# Reading a nanobody interface on a DUF2007 domain-containing protein

The target, a DUF2007 domain-containing protein from an Acidobacteriota bacterium: MAKVDIEAFWGKEVTRVYIAGKLGEAKQVESTLTENGIDYAVEVEPFVTLILGILPSEYAGAGFYVLSEQAALARSILLAAGFTAGIEVDCHG

The starting nanobody: QVQLVESGGGSVQAGGSLRLSCAASGVTGSINRMGWFRQAPGKQREFVAAIKWFTGNTYYADSVKGRFTITRDNAKNTMYLQMDSLKPEDTAVYYCNARILDLGNRLNEYWGQGTQVTVSS

Predicted complex (target, then binder):
Amino acid sequence: MAKVDIEAFWGKEVTRVYIAGKLGEAKQVESTLTENGIDYAVEVEPFVTLILGILPSEYAGAGFYVLSEQAALARSILLAAGFTAGIEVDCHG
Amino acid sequence: QVQLVESGGGSVQAGGSLRLSCAASGVTGSINRMGWFRQAPGKQREFVAAIKWFTGNTYYADSVKGRFTITRDNAKNTMYLQMDSLKPEDTAVYYCNARILDLGNRLNEYWGQGTQVTVSS
Repeated sequence: MAKVDIEAFWGKEVTRVYIAGKLGEAKQVESTLTENGIDYAVEVEPFVTLILGILPSEYAGAGFYVLSEQAALARSILLAAGFTAGIEVDCHG
Repeated sequence: QVQLVESGGGSVQAGGSLRLSCAASGVTGSINRMGWFRQAPGKQREFVAAIKWFTGNTYYADSVKGRFTITRDNAKNTMYLQMDSLKPEDTAVYYCNARILDLGNRLNEYWGQGTQVTVSS
């Protein structure tokens, strides 16, 4: 399947697996998940980055949400495709 | 633990107004979205209105467009539903709903206990 509205996951457990800070990156992540048969939702969210390497700044980013049962698979697919910067938390998987 | 507390329900005559509030407490991650659903006796729970927390974008069921206004106060983790031009068909239990990210990036869904809104003739 492909991109869905997050409301399509109504009543199910959902996990955010990636935050893309740039439109081009977001489109590539969308294509990668779609090509691998992962249904996902995209939400505009706060994205914190460092300006000048030291100053936290908040920007709008694209948060990618999948069914929690598919979160590990989605992370693996994104990592294999070279998307590492926006992978959420402790480790990629 | 996250708790959602509704307030502001009650009885009003048709054409009147009520303002519902829902405060979220115990939030450790970030709120993705809050919204209102309602359920009248013998009917399925139906969507009323929602607000995306970061952007402030609002969404309304067709049956309430132009009469209800959802707003938020980010500092208080509280949303409001201003209900104007109330009709008897708006009579229902109104439920606060929220989707909130936890620190493990899981998007969890929470419901309030509901508040009764009764609109008489």

The site combines a helical patch of the target (Ile6, Glu7, Phe9), the loop carrying Trp10, and strand residues including Val14 to Arg16, Glu43 to Pro46 and Tyr65. At the outset, the binder's CDR2 lies against the Glu43 stretch, CDR3 pairs backbones with Val14 and Arg16, and framework aromatics meet Trp10. Numbering is sequential along each chain, without an antibody scheme.

All structures and binding changes here come from a computational model assessing predicted interfaces, with nothing measured. Each step makes replacements in the binder and is judged against the incumbent, the best design so far.

## 1. Position 32

With arginine in place of Asn32, predicted binding improves. The asparagine in CDR1 only grazes the target's Glu43, Glu45 and Tyr65. Arginine forms a salt bridge with Glu45 and a hydrogen bond to the Val44 backbone, so length and positive charge seem to suit this acidic strand. The variant becomes the incumbent.

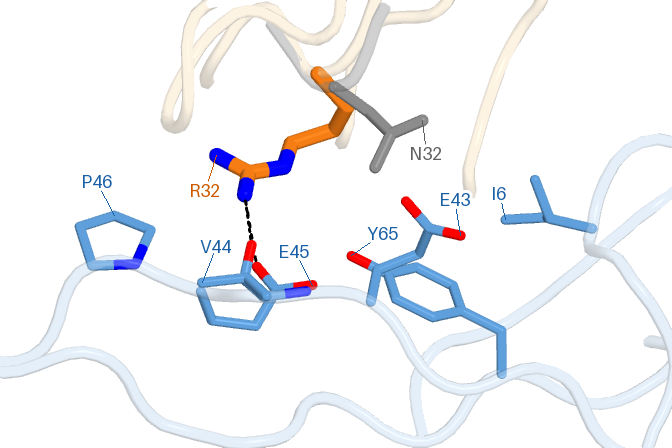
Arginine (orange) in place of Asn32 (gray), with target residues in blue, including Glu43, Val44, Glu45 and Tyr65. The close-ups each come from a single predicted structure, whose polar contacts are dashed; some don't hold up in repeat predictions, and the text doesn't count them.

## 2. Position 103

For methionine in place of Leu103, the model expects binding to hold. This CDR3 leucine just brushes the target's Cys91, and methionine finds no lasting partner. Neither appears to contribute much, and the incumbent keeps its leucine.

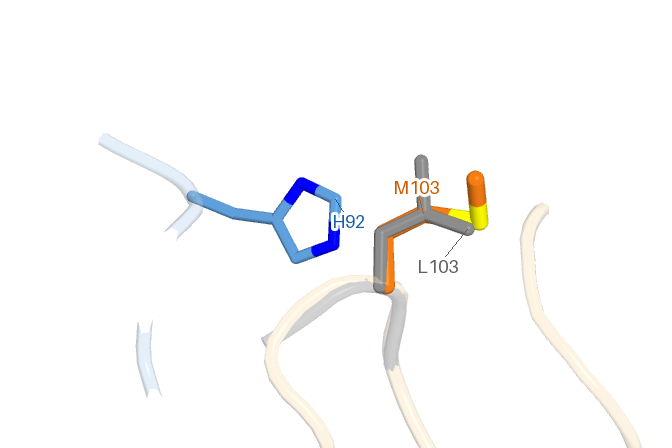
Methionine in place of Leu103, with the target's His92.

## 3. Position 106

The binder bearing alanine in place of Arg106 is predicted to underperform the incumbent. Both residues make only glancing contact with the target's Val14 and Thr15, but the neighboring binder residue, Asn105, loses a hydrogen bond to the target's Arg16. The arginine may help indirectly by positioning the loop, and it stays.

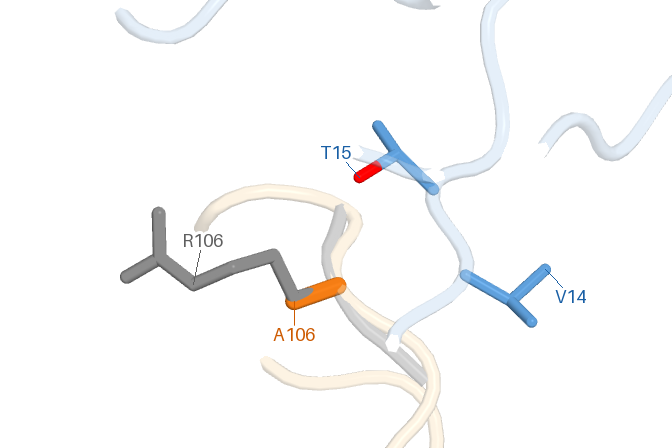
Alanine in place of Arg106, with the target's Val14 and Thr15.

## 4. Position 55

Against the target, the variant with tryptophan in place of Thr55 performs far worse than the incumbent in the model. Threonine rests against the target's Val44, whereas the tryptophan variant cannot be placed with confidence. An indole may simply be too large here. Thr55 remains.

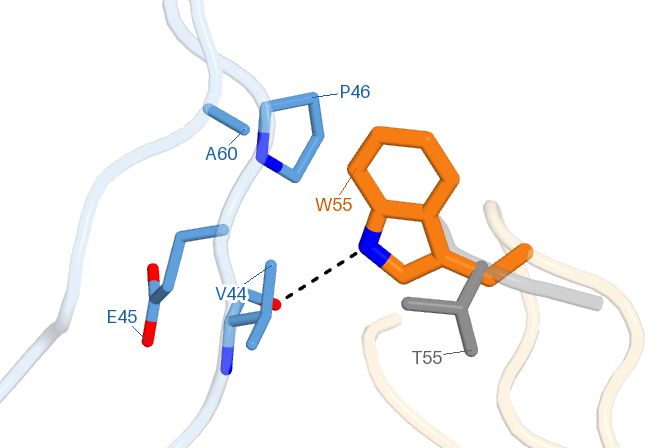
Tryptophan in place of Thr55, with the target's Val44, Glu45, Pro46 and Ala60.

## 5. Position 99

Valine in place of Arg99 is predicted to be highly detrimental to binding. The arginine forms a salt bridge with the target's Glu7 and lies against Trp10. No reliable complex emerges with valine, which presumably lacks the reach and polar tip this position needs. Arginine is retained.

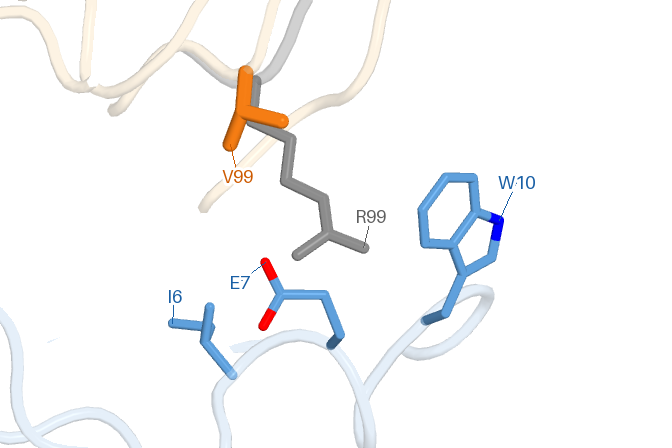
Valine in place of Arg99, with the target's Ile6, Glu7 and Trp10.

## 6. Positions 54, 59 and 105

With tyrosine in place of Phe54, isoleucine in place of Tyr59 and aspartate in place of Asn105, predicted binding improves. Tyr54 keeps the packing against the target's Val44, Glu45 and Pro46 but gives up Ala60. Ile59 grazes Glu7, where tyrosine had no regular contact. Asp105 preserves the backbone pairing with Arg16 and adds a salt bridge to it, although it loses hydrogen bonds to Glu88 and Val89 and sits near Glu88's like charge.

Other binder residues rearrange. Arg33 takes over the Glu43 salt bridge from Lys52 and packs against Ile6, while Arg99 trades its Glu7 salt bridge for a hydrogen bond to the Phe9 backbone. This step cannot apportion the credit, and all three replacements enter the incumbent.

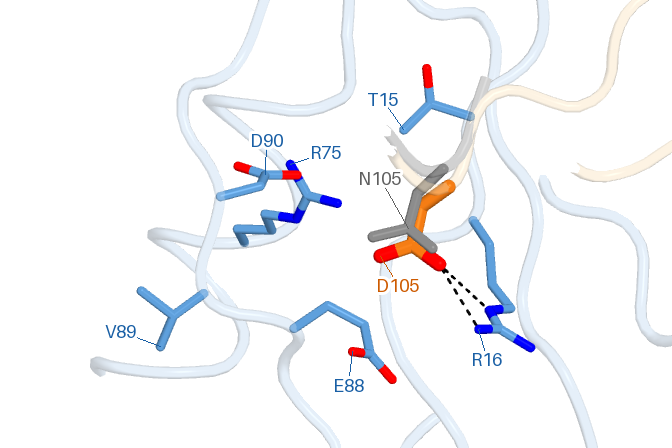
Aspartate in place of Asn105, with target residues including Arg16, Glu88 and Val89.

## 7. Position 32

For lysine in place of Arg32, the model expects binding to fall. By now the arginine packs against the target's Glu45, forms a salt bridge with it and hydrogen-bonds to Tyr65. Lysine keeps the salt bridge, and the same unfavorable proximity to Arg16, but loses the packing and the hydrogen bond. The broad guanidinium group apparently offers more than charge, so Arg32 stays.

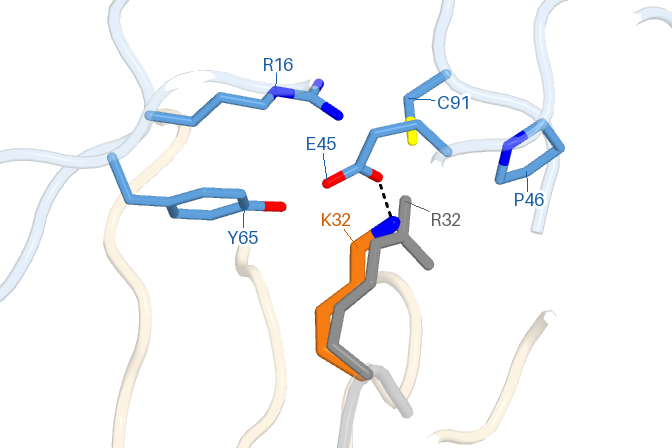
Lysine in place of Arg32, with target residues including Arg16, Glu45 and Tyr65.

## 8. Positions 101, 104 and 109

The binder bearing isoleucine in place of Leu101, leucine in place of Gly104 and leucine in place of Glu109 is predicted to fall far short of the incumbent. Leu101 ordinarily packs against the target's Arg16, Gly104 has no stable contact, and Glu109 lies on Trp10 while hydrogen-bonding to the Gly11 backbone. The variant has no dependable pose. Altered packing, a stiffer loop or the missing hydrogen bond could each be responsible, and none of the replacements is kept.

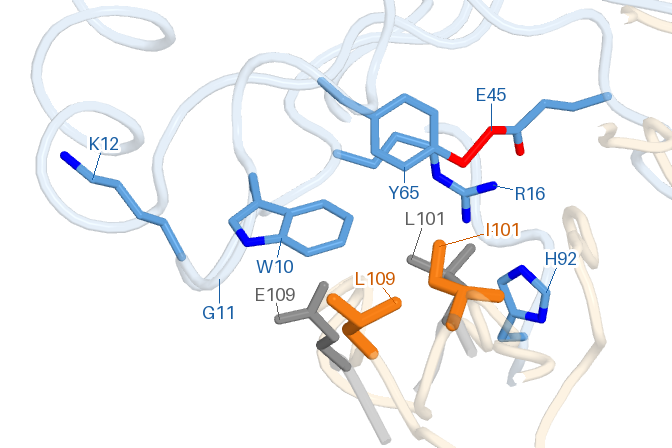
Isoleucine in place of Leu101 and leucine in place of Glu109, with target residues including Trp10, Gly11 and Arg16.

## 9. Position 107

The variant with serine in place of Leu107 performs far worse than the incumbent in the model. Leucine nestles among the target's Ile6, Val14 and Tyr65 and pairs its backbone with Val14. Serine could in principle make that backbone bond, yet the complex becomes uncertain, which points to the hydrophobic side chain as an anchor. Leu107 remains.

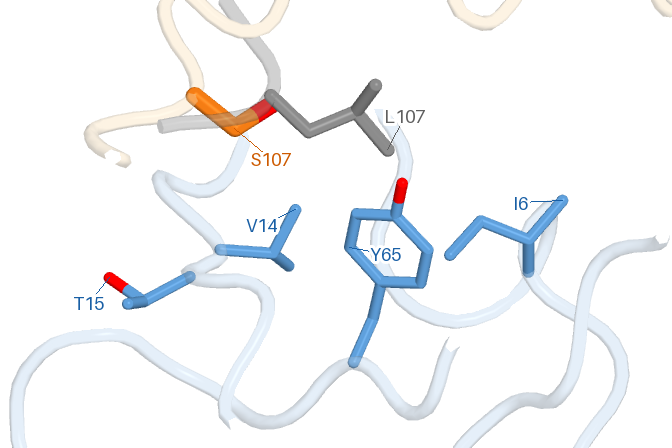
Serine in place of Leu107, with the target's Ile6, Val14, Thr15 and Tyr65.

## 10. Position 99

Phenylalanine in place of Arg99 is predicted to be severely detrimental to binding. In this incumbent, the arginine hydrogen-bonds to the target backbone at Phe9 and Lys12. Phenylalanine, like valine, gives no trustworthy pose. Small and large hydrophobes both fare badly, suggesting a need for a long hydrogen-bond donor, and arginine stays.

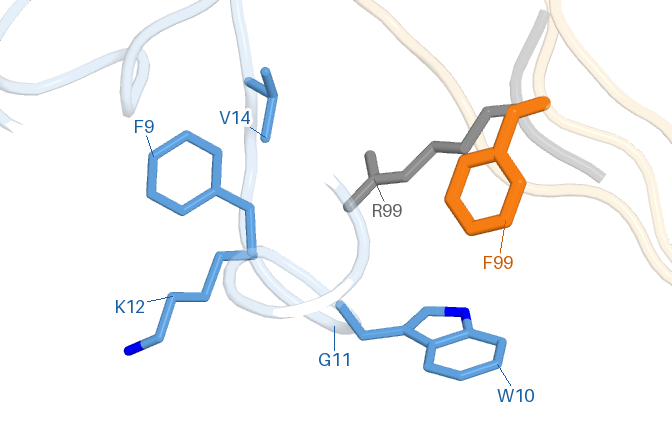
Phenylalanine in place of Arg99, with target residues including Phe9, Trp10 and Lys12.

## 11. Positions 32, 54 and 107

With threonine in place of Arg32, tryptophan in place of Tyr54 and isoleucine in place of Leu107, predicted binding worsens sharply. The model cannot settle on a complex. Threonine cannot form the salt bridge to the target's Glu45, tryptophan adds bulk beside Pro46, and isoleucine reshapes the anchor at Val14. Their effects cannot be separated, and the incumbent stands.

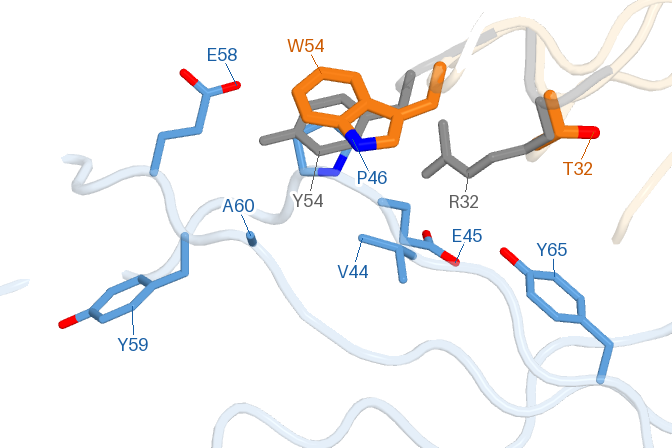
Tryptophan in place of Tyr54 and threonine in place of Arg32, with target residues including Val44, Glu45, Pro46 and Tyr65.

## 12. Positions 54, 59 and 109

For phenylalanine in place of Tyr54, tyrosine in place of Ile59 and aspartate in place of Glu109, the model expects binding to fall. Phe54 regains the target's Ala60, Tyr59 loses the light touch on Glu7, and the shorter Asp109 keeps Trp10 but misses the Gly11 backbone.

Much of the rearrangement in step 6 also reverses: the binder's Lys52 reclaims Glu43 from Arg33, Arg33 leaves Ile6, and Arg99 loses its bond to Phe9. That suggests positions 54 and 59 influence this network, although Asp109 may share the blame. The variant is set aside.

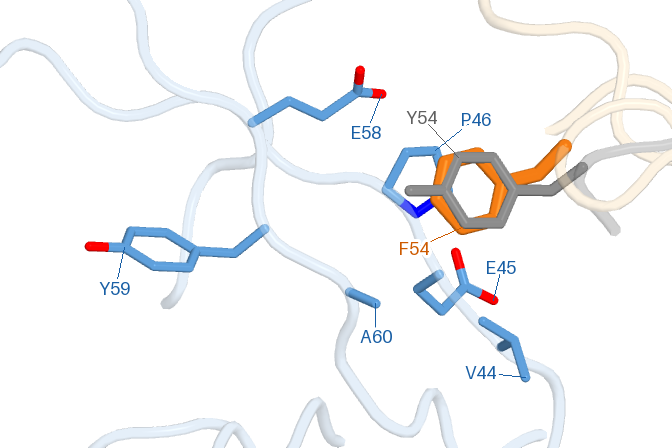
Phenylalanine in place of Tyr54, with target residues including Val44, Glu45, Pro46 and Ala60.

## 13. Positions 50, 54 and 106

The binder bearing valine in place of Ala50, arginine in place of Tyr54 and serine in place of Arg106 is predicted to underperform the incumbent by a wide margin. No convincing pose remains to inspect. Valine might crowd the target's Glu7, which alanine just touches, and arginine removes the ring lying on Val44 to Pro46. Shortening Arg106 was already unfavorable in step 3. Any of these could contribute, and none is adopted.

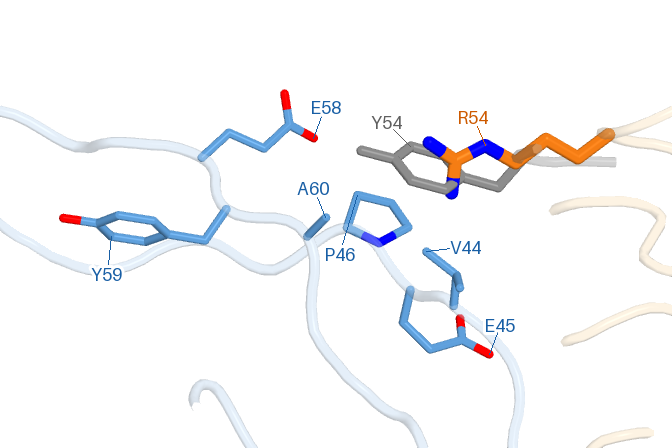
Arginine in place of Tyr54, with target residues including Val44, Glu45 and Pro46.

## 14. Position 101

The variant with asparagine in place of Leu101 performs far worse than the incumbent in the model. Leucine packs against the target's Arg16, which asparagine hardly reaches. The binder's Asp105 then shifts its salt bridge from Arg16 to Arg75 and packs on Thr15. Further away, Arg32 loses its bond to the target's Tyr65, and Tyr54 comes off Val44. Leucine's nonpolar bulk seems to keep the surrounding interface in register, so it stays.

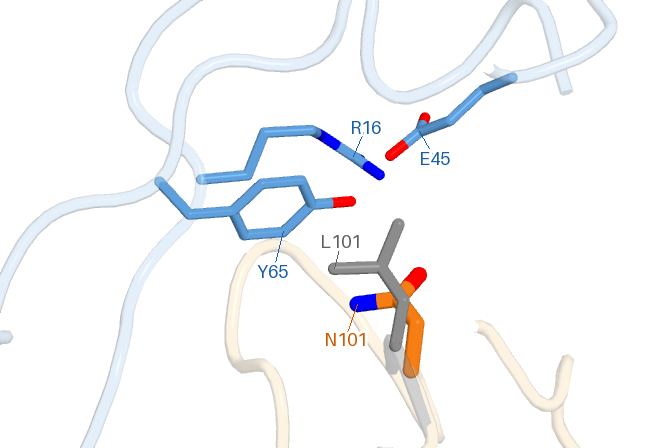
Asparagine in place of Leu101, with the target's Arg16, Glu45 and Tyr65.

## 15. Positions 32, 54 and 105

Together, tyrosine in place of Arg32, isoleucine in place of Tyr54 and glutamate in place of Asp105 are predicted to be strongly detrimental to binding. The variant's placement is unreliable. It removes the charge facing the target's Glu45 and the ring on Pro46, and lengthens the acid beside Arg16 and Glu88. No single cause can be assigned, and the incumbent is unchanged.

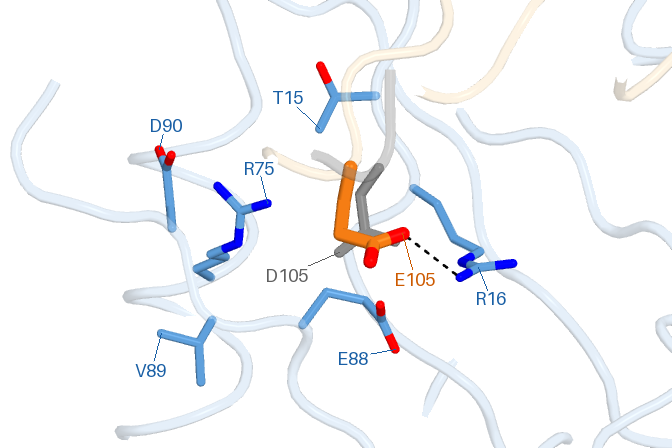
Glutamate in place of Asp105, with target residues including Arg16, Arg75 and Glu88.

## 16. Position 105

With asparagine in place of Asp105, predicted binding holds. Backbone pairing and packing with the target's Arg16 persist. The salt bridge gives way to hydrogen bonds with Arg16, Glu88 and the Val89 backbone, and the like-charge pairing disappears, apparently an even trade. The gain in step 6 therefore probably owes more to position 54, position 59 or both. The incumbent keeps aspartate.

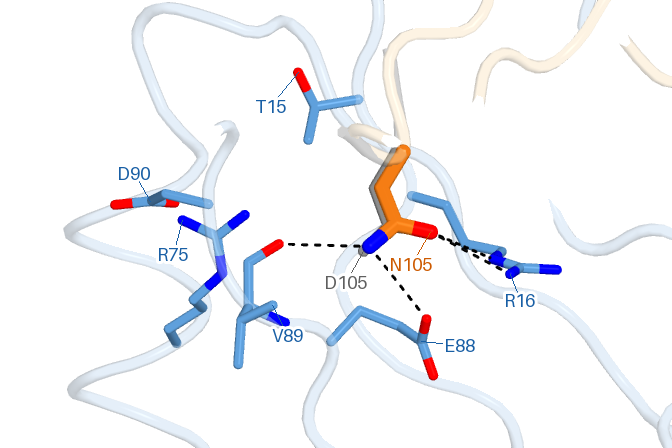
Asparagine in place of Asp105, with target residues including Arg16, Glu88 and Val89.

## 17. Position 52

For serine in place of Lys52, the model expects binding to rise substantially. Since step 6, the lysine has had only marginal contact with the target's Glu43, whereas serine hydrogen-bonds to it. New packing also appears between the binder's Arg33 and Glu43, its Phe37 and Glu7, and its Ile59 and Asp5. Removing a long, underused side chain plausibly lets the surfaces settle closer. This variant becomes the incumbent.

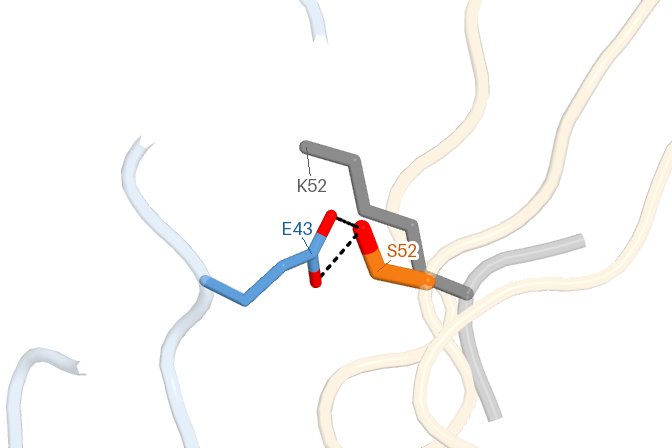
Serine in place of Lys52, with the target's Glu43.

## The resulting design

The best design overall carries Arg32, Ser52, Tyr54, Ile59 and Asp105. Its interface is modelled with confidence, and it is predicted to bind far better than the starting nanobody.

Its sequence: QVQLVESGGGSVQAGGSLRLSCAASGVTGSIRRMGWFRQAPGKQREFVAAISWYTGNTIYADSVKGRFTITRDNAKNTMYLQMDSLKPEDTAVYYCNARILDLGDRLNEYWGQGTQVTVSS

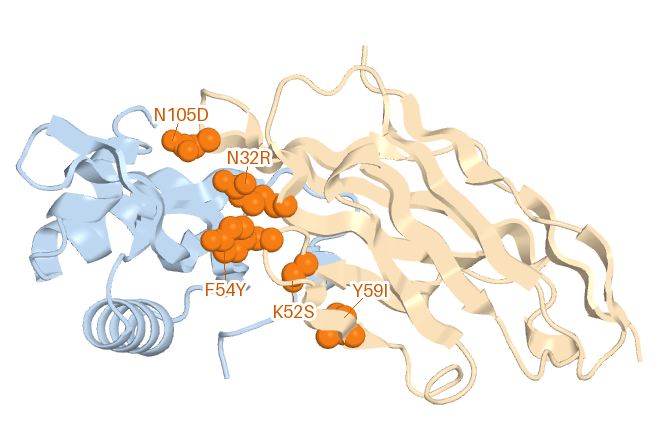
The final complex, with the target in pale blue, the binder in pale orange and side chains differing from the start as orange spheres.

## What this target wants from a binder

Facing the target's acidic Glu7, Glu43 and Glu45, the predictions favor arginines at binder positions 32 and 33, with a small hydrogen-bonding serine at 52. Only 32 and 52 were tested, and lysine is the poorer choice at both. The best design covers Val44 to Pro46 with Tyr54 and the compact Thr55, although the benefit of Tyr54 is never separated from that of Ile59.

In CDR3, the predictions favor Arg99 for hydrogen bonds to the target backbone, Leu101 against Arg16, and Leu107 among Ile6, Val14 and Tyr65. Position 105 accepts aspartate or asparagine, both preserving backbone pairing with Arg16, and position 103 tolerates methionine. Arg106 appears worth keeping despite its scant contact. The target's Trp10 remains covered by the binder's Glu109 and by framework residues Phe37, Arg45 and Trp111, none tested alone.

The heaviest predicted penalties from single replacements mark what to avoid: tryptophan at 55, hydrophobes at 99, and small polar residues in place of the leucines at 101 and 107.